Target, a multicopper oxidase domain-containing protein from Streptomyces: MSAQARATLATVRSDGEPMRPAALPTAFAPVDDLGKEAVAGRKTVTFTENKAGTLFYINHKQFDHSRIDFRARLNTVEEWTIENDSDEVHSFHIHTNDFQVMRVNGKPQINYGLQDTADVPPRGTMVIRIRFLDYPGKTVLHCHILNHEDAGMMAVLQIDR

Starting design, a 63-residue minibinder: MRVRVFEERKSGRNKQVLQFTLKKGESETIEVDKGRTYVLVLEYVDPKTMEIYGPRVARLRAN

Co-folded model of the target and the binder:
């Protein structure tokens, strides 16, 4: 039985200095930096909506479970451009593979680790790097806003050996 | 103010485990798994461009 105990890390307040429950060294452990890796491939993911805001698309298509929309190789790093061609935020989410955000609207970003979800600003562009280290096979990526995913904003990714 | 919390991993493959935004005057207490080390990142997000500036970063152990 592995119930994980919880602890208070900190209390944070937006109009003052962050509060900490305990003092720790400020030195940081080395973190993976995908910006230093060779890029084996590039892809563009474009979020769009119909005029009514009721149907949602990736690369102008709705989800089709039998169609492979993107293909990548295991043990490679790719640089993907996530375009939001809509007037609302969309939340890029990818299963099984974590990424780092390199740029948002052309501005470089500082990374502190990996993430599987990131918001793309309205009418904006986000550039990420993904290392495909997990299992080969089919997985999905989608907007992490539930009704957008349900209304077609999902795509199939095939990861080959 | 955007708050992100990364769980520190020995591999250097730290993983974001929490994210939320605080408006001016708001407070939040962060709960995480006990006995692990986290990187807490506080960022200013420009509301017009969504660009991220001037982060404050702290490394904290959850006791």

In the starting model, the binder's third strand paired backbone to backbone with the target segment from Ala5 to Ser14, and hydrophobic binder side chains covered target Leu9 and Val12. Elsewhere, the binder rested against target Phe28, Tyr112 and Leu114, while binder Lys15 formed salt bridges with target Asp98 and Asp116. All structures and binding changes were predicted by computation, and none was checked by measurement.

Each step started from the baseline, the best design up to that point. Mutations were always in the binder.

## Step 1: Leu22Ala + Glu28Lys

This pair was predicted to be tolerated, and the baseline stayed as it was. Shortening binder Leu22 removed its packing against target Val12, leaving only a glancing contact with target Ser14. Binder residue 28 kept its hydrogen bond to target Val12 despite the charge reversal, as might be expected of a bond between backbones.

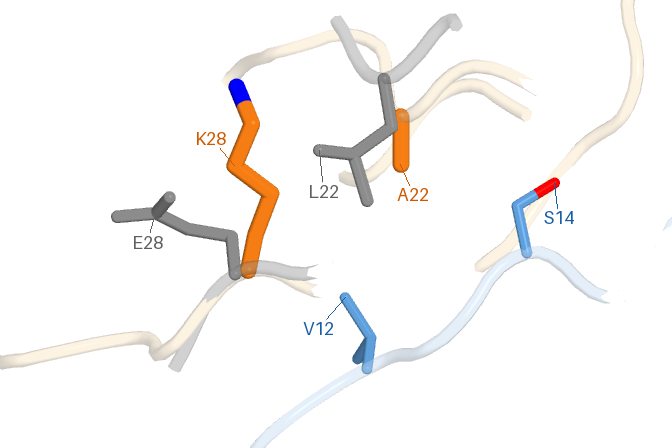
Leu22Ala and Glu28Lys, with old side chains in gray, new ones in orange, and target Val12 and Ser14 in blue. These views use one predicted model apiece and draw its polar contacts as dashes; some don't hold up in repeat predictions, and the text doesn't count them.

## Step 2: Ile52Leu + Ala58Ile

Predicted binding was essentially unchanged, so neither mutation was kept. Binder Ile52 and Ala58 had only grazed target Gln109 and Phe28, respectively, and their replacements found no lasting partner. The added hydrophobic bulk at 58 apparently had nothing on the target to cover.

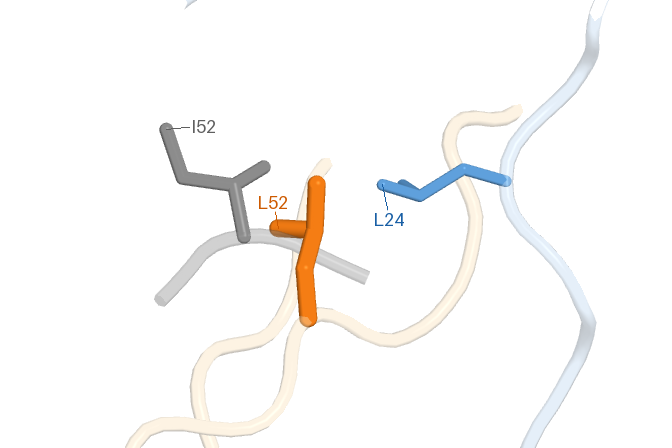
Ile52Leu with target Leu24, the old binder superimposed on the new pose.

## Step 3: Glu26Asp + Ala58Gln

The variant was predicted to bind about as well as the baseline and was set aside. Binder Asp26 preserved the main-chain hydrogen bond to target Ser14, which did not seem to need the longer acid. Binder Gln58, like isoleucine before it, made no persistent target contact.

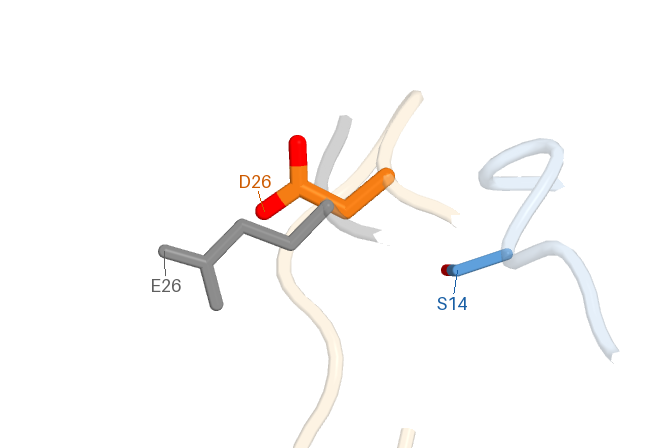
Glu26Asp beside target Ser14.

## Step 4: Val39Leu + Glu51Asp

These mutations were predicted to be neutral and were not retained. Binder Leu39 reached target Phe28, where valine had lacked a stable contact, and binder Asp51 formed a salt bridge with target Lys107. Binder Arg13 also came close to target Arg131, and repulsion between these positive charges may have offset any gain.

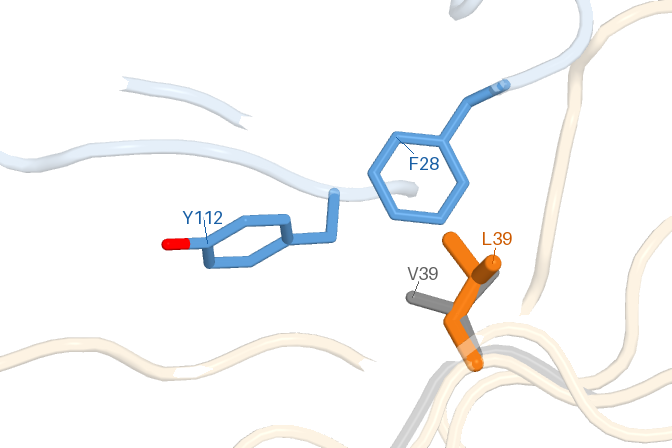
Val39Leu with target Phe28 and Tyr112.

## Step 5: Val32Thr + Tyr38Leu

The two changes were predicted to be tolerated, leaving the baseline in place. The more polar Thr32 held the binder's backbone bond to target Ala7 but lost valine's packing on target Leu9. Binder Leu38 still covered that leucine, suggesting that an aromatic ring was not essential at 38.

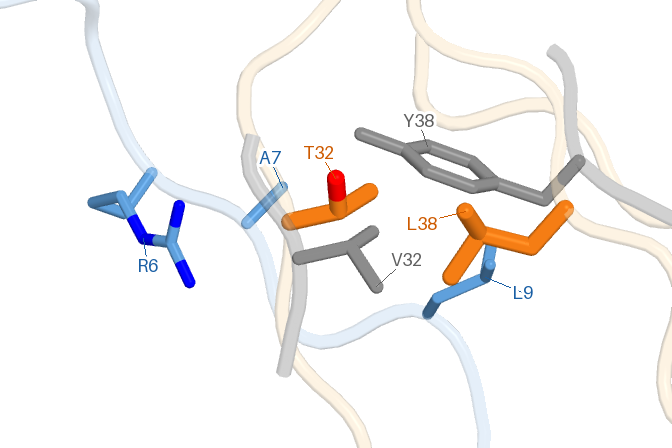
Val32Thr and Tyr38Leu with target Arg6, Ala7 and Leu9.

## Step 6: Leu22Pro + Tyr38Ala

This design was predicted to bind worse and was dropped. Binder Pro22 lay against target Ser14 instead of Val12, and binder Ala38 still touched target Leu9, though with a much smaller side chain. Proline lacks a backbone NH and fits strands poorly, so it may have disturbed the second strand in a way alanine had not. Thinner packing at 38 was also a plausible cause, and the two were not separated.

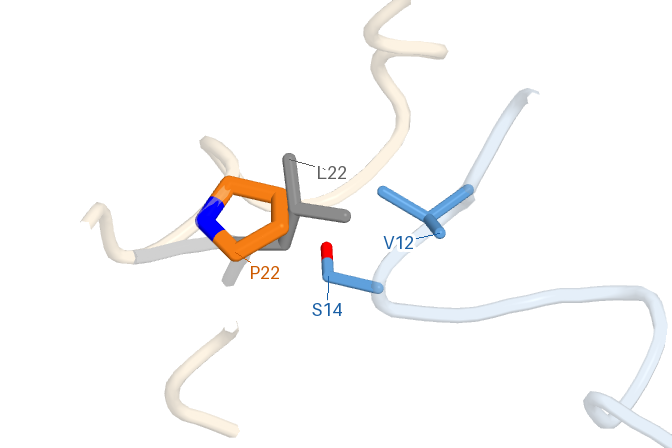
Leu22Pro with target Val12 and Ser14.

## Step 7: Glu31Leu

Glu31Leu made little difference to predicted binding and was not kept. The binder gave up hydrogen bonds and packing with target Thr8, while the leucine settled against target Arg6 and Ala7. The backbone bond to target Arg6 survived, and the new packing may have compensated for the lost polar contacts.

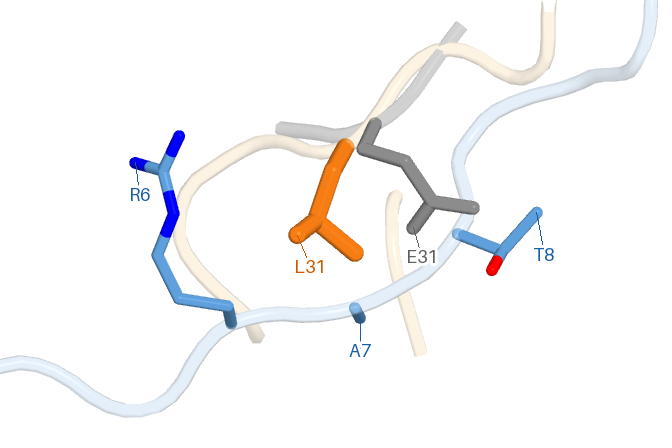
Glu31Leu alongside target Arg6, Ala7 and Thr8.

## Step 8: Tyr44Glu

Tyr44Glu was predicted to be advantageous and entered the baseline. Neither residue at this position in the binder's fourth strand made a sustained target contact in these models, so the contacts did not explain the gain.

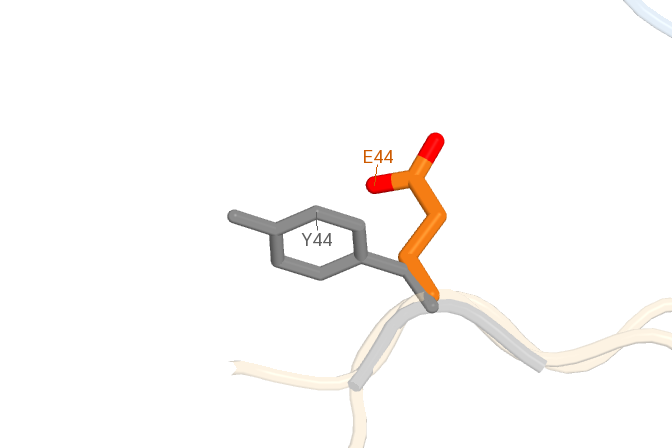
Tyr44Glu, with no target residue near enough to be drawn.

## Step 9: Lys48Arg

Against the new baseline, Lys48Arg was predicted to be neutral and was left out. It exchanged one positive side chain for another in a binder loop, where neither engaged the target consistently.

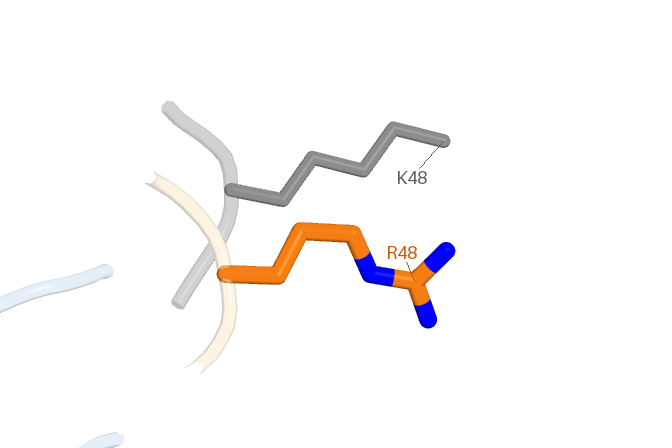
Lys48Arg, with no target residue within drawing range.

## Step 10: Asp33Glu + Leu40Phe

The pair was predicted to be severely damaging and was rejected. Binder Glu33 gained a hydrogen bond to target Gln4 but lost aspartate's salt bridge with target Arg6. Binder Phe40 pressed against target Leu9, Ala10 and Val12, a stretch that leucine had only brushed, while binder Thr29 and Ile30 lost their packing on target Thr8 and Leu9. The ring may have crowded the paired strands, but its effect could not be separated from that of the missing salt bridge.

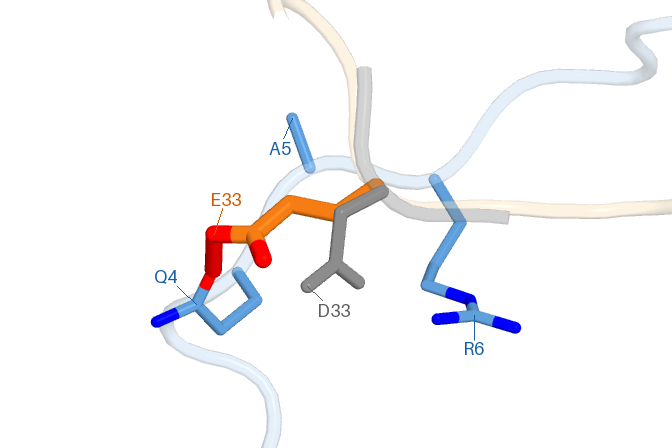
Asp33Glu with target Gln4, Ala5 and Arg6.

## Step 11: Met50Leu

Met50Leu was predicted to be tolerated, without displacing the baseline. In this binder loop, methionine had rested on target Val104 and Pro121, whereas leucine lay along target Asp119, Val120 and Pro121. One packing arrangement seemed to replace another of similar value.

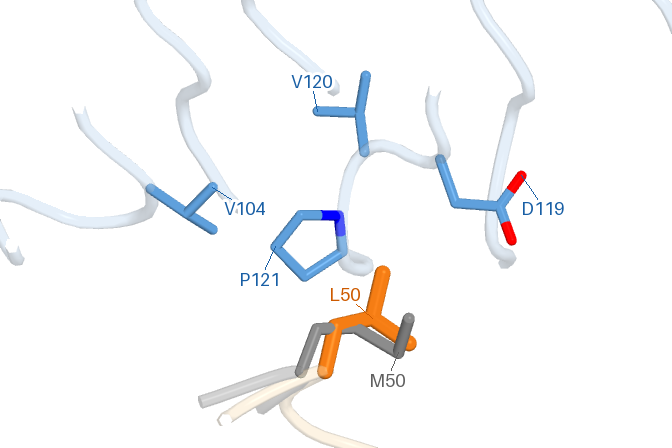
Met50Leu among target Val104, Asp119, Val120 and Pro121.

## Step 12: Glu28Gln

No real change in binding was predicted, and the binder kept Glu28. Glutamine maintained the backbone hydrogen bond to target Val12, as lysine had in step 1. Side-chain charge appeared to matter little here.

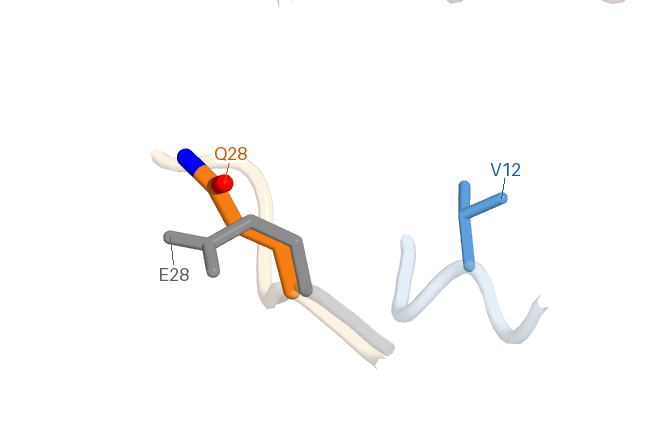
Glu28Gln next to target Val12.

## Step 13: Ile30Ala + Lys48Leu

With these mutations the binder was predicted to bind worse, and both were discarded. Binder Ala30 retained the backbone bonds to target Leu9 and Ala10 but lost isoleucine's packing on that leucine. Binder residue 48 still had no regular partner on the target. Lost hydrophobic cover at 30 was the likelier explanation, although Ile30Ala was not tested alone.

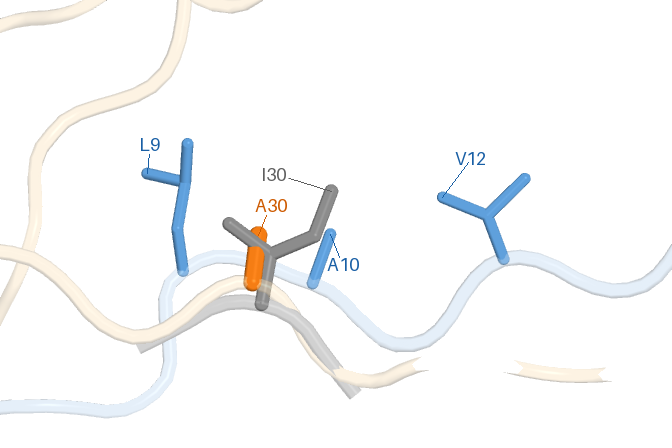
Ile30Ala with target Leu9, Ala10 and Val12.

## Step 14: Ser27Ala + Glu31Arg

This combination was predicted to be tolerated and was not carried forward. Binder Ala27 leaned on target Arg13 as serine had. Binder Arg31 kept the backbone bond to target Arg6 and hydrogen-bonded to target Thr8. Position 31 had now accepted acidic, hydrophobic and basic side chains, consistent with a role played mainly by its backbone.

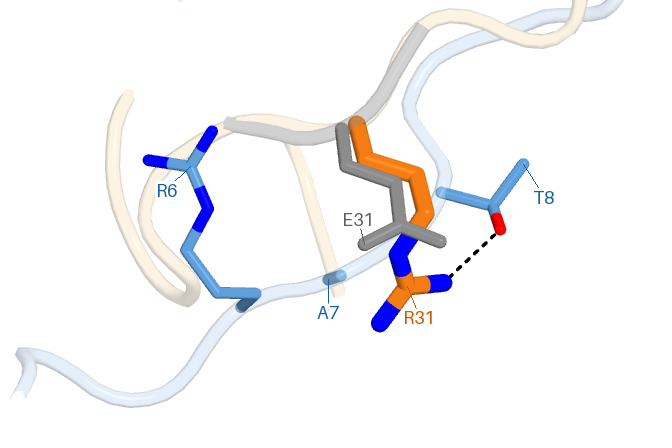
Glu31Arg with target Arg6, Ala7 and Thr8.

## Step 15: Met50Ile + Arg61Leu

Predicted binding stayed level, and the baseline stood. Binder Ile50 reproduced methionine's contacts with target Val104 and Pro121. Binder residue 61 only skimmed target Leu9 as either arginine or leucine, so making it hydrophobic probably buried little extra surface.

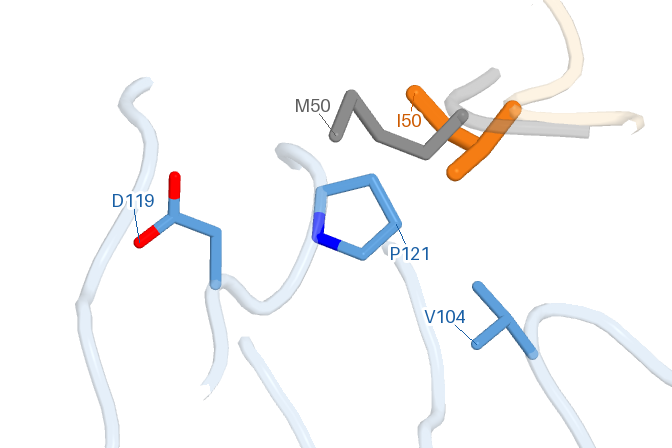
Met50Ile with target Val104, Asp119 and Pro121.

## Step 16: Tyr53Leu + Pro55Val

The double mutant was predicted to bind better and became the baseline. In the binder's fifth strand, Leu53 lightly touched target Met19 and Pro21, where tyrosine had made no lasting contact. Binder Val55 kept proline's faint contacts with target Ile110 and Tyr112 and added others with target Met19, Arg20 and Ala22. Binder Arg2 and the backbone of Met50 also gained hydrogen bonds to target Gln109. Valine suits a strand much better than proline and may have steadied the sheet, but neither mutation was examined separately.

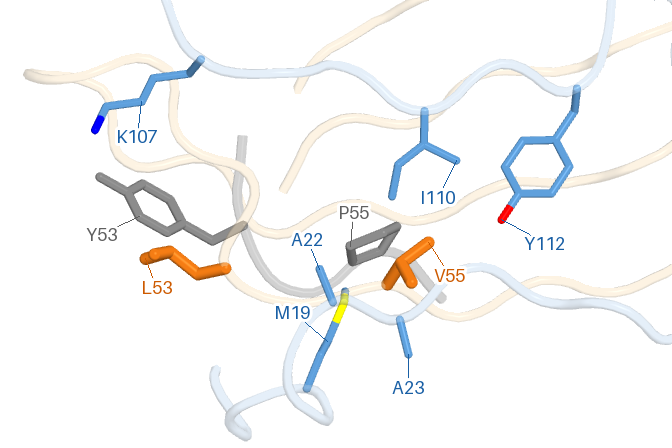
Tyr53Leu and Pro55Val with target Met19, Ala22, Ala23, Lys107, Ile110 and Tyr112.

## Step 17: Val39Leu + Met50Leu

Together these were predicted to be neutral, and the pair was not adopted. Binder residue 39 shifted from target Tyr112 to Phe28. Binder Leu50 traded contacts with target Val104 and Gln109 for packing on target Val89, Asp119, Val120 and Pro121. Binder Glu51 gained a salt bridge to target Lys107, but binder Arg2 and Arg4 lost hydrogen bonds, so gains and losses may have cancelled.

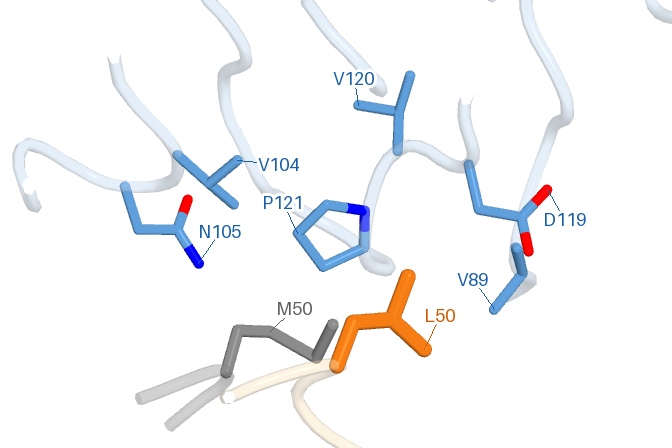
Met50Leu with target Val89, Val104, Asn105, Asp119, Val120 and Pro121.

## Step 18: Phe6Trp + Met50Leu

This pair was predicted to be advantageous, and both mutations were kept. In the binder's first strand, Trp6 preserved phenylalanine's packing on target Tyr112 and Gly113 and added a hydrogen bond to the backbone of target Leu114. Tryptophan has a ring NH to donate, which phenylalanine lacks. Binder Leu50 again left target Val104 and Gln109, settling on target Val89, Asp119 and Pro121, and binder Glu51 again paired with target Lys107. The neutral predictions in steps 11 and 17 pointed toward Trp6 as the source of the gain, though it was never tried without Leu50.

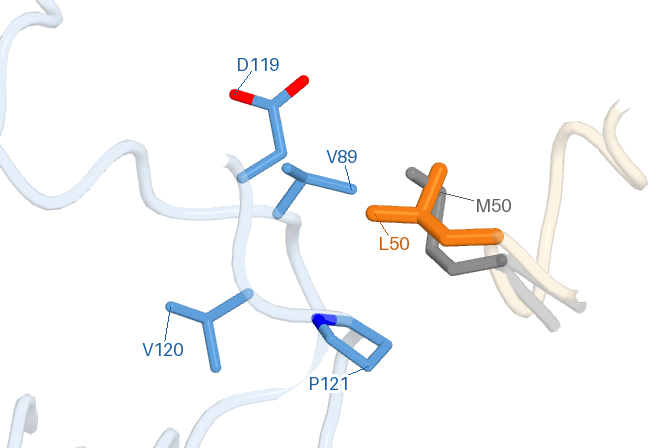
Met50Leu with target Val89, Asp119, Val120 and Pro121, the old binder superimposed on the new pose.

## The final design

The best design carried Phe6Trp + Tyr44Glu + Met50Leu + Tyr53Leu + Pro55Val: MRVRVWEERKSGRNKQVLQFTLKKGESETIEVDKGRTYVLVLEEVDPKTLEILGVRVARLRAN

It was predicted to bind far better than the starting design, and its interface was modelled with confidence. In this model, binder Glu44 hydrogen-bonded to the backbone of target Met19, a contact not seen when the mutation was introduced.

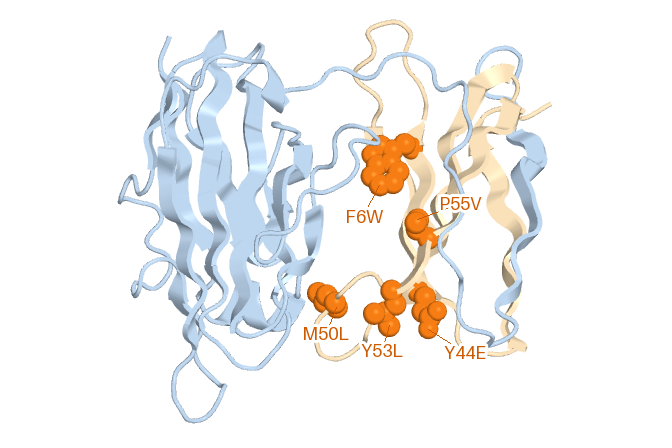
The whole final complex, with the target in pale blue, the binder in pale orange and side chains that differ from the start as orange spheres.

## What the target wants

The predictions favored a binder whose residues 25 to 34 paired through the backbone with target Ala5 to Ser14. Side chains at binder positions 28 and 31 could vary widely, whereas the best design kept hydrophobic cover on target Leu9 and Val12 from binder Ile30, Phe20, Leu22, Val32, Tyr38 and Leu60. It also kept salt bridges from binder Asp33 to target Arg6 and from binder Lys15 to target Asp98 and Asp116.

Beyond the paired strand, the favored binder had an aromatic hydrogen-bond donor at 6 facing target Tyr112 to Leu114, glutamate at 44, and strand-compatible aliphatic residues at 53 and 55. Methionine, isoleucine and leucine all served at 50, near target Pro121.

The predictions argued against proline at 22 with alanine at 38, alanine at 30 with leucine at 48, and above all a longer acid at 33 with a bulky ring at 40. As these were tested only in pairs, the inferred advice was to keep the binder's strands regular, preserve the salt bridge to target Arg6, and cover target Leu9 without crowding it.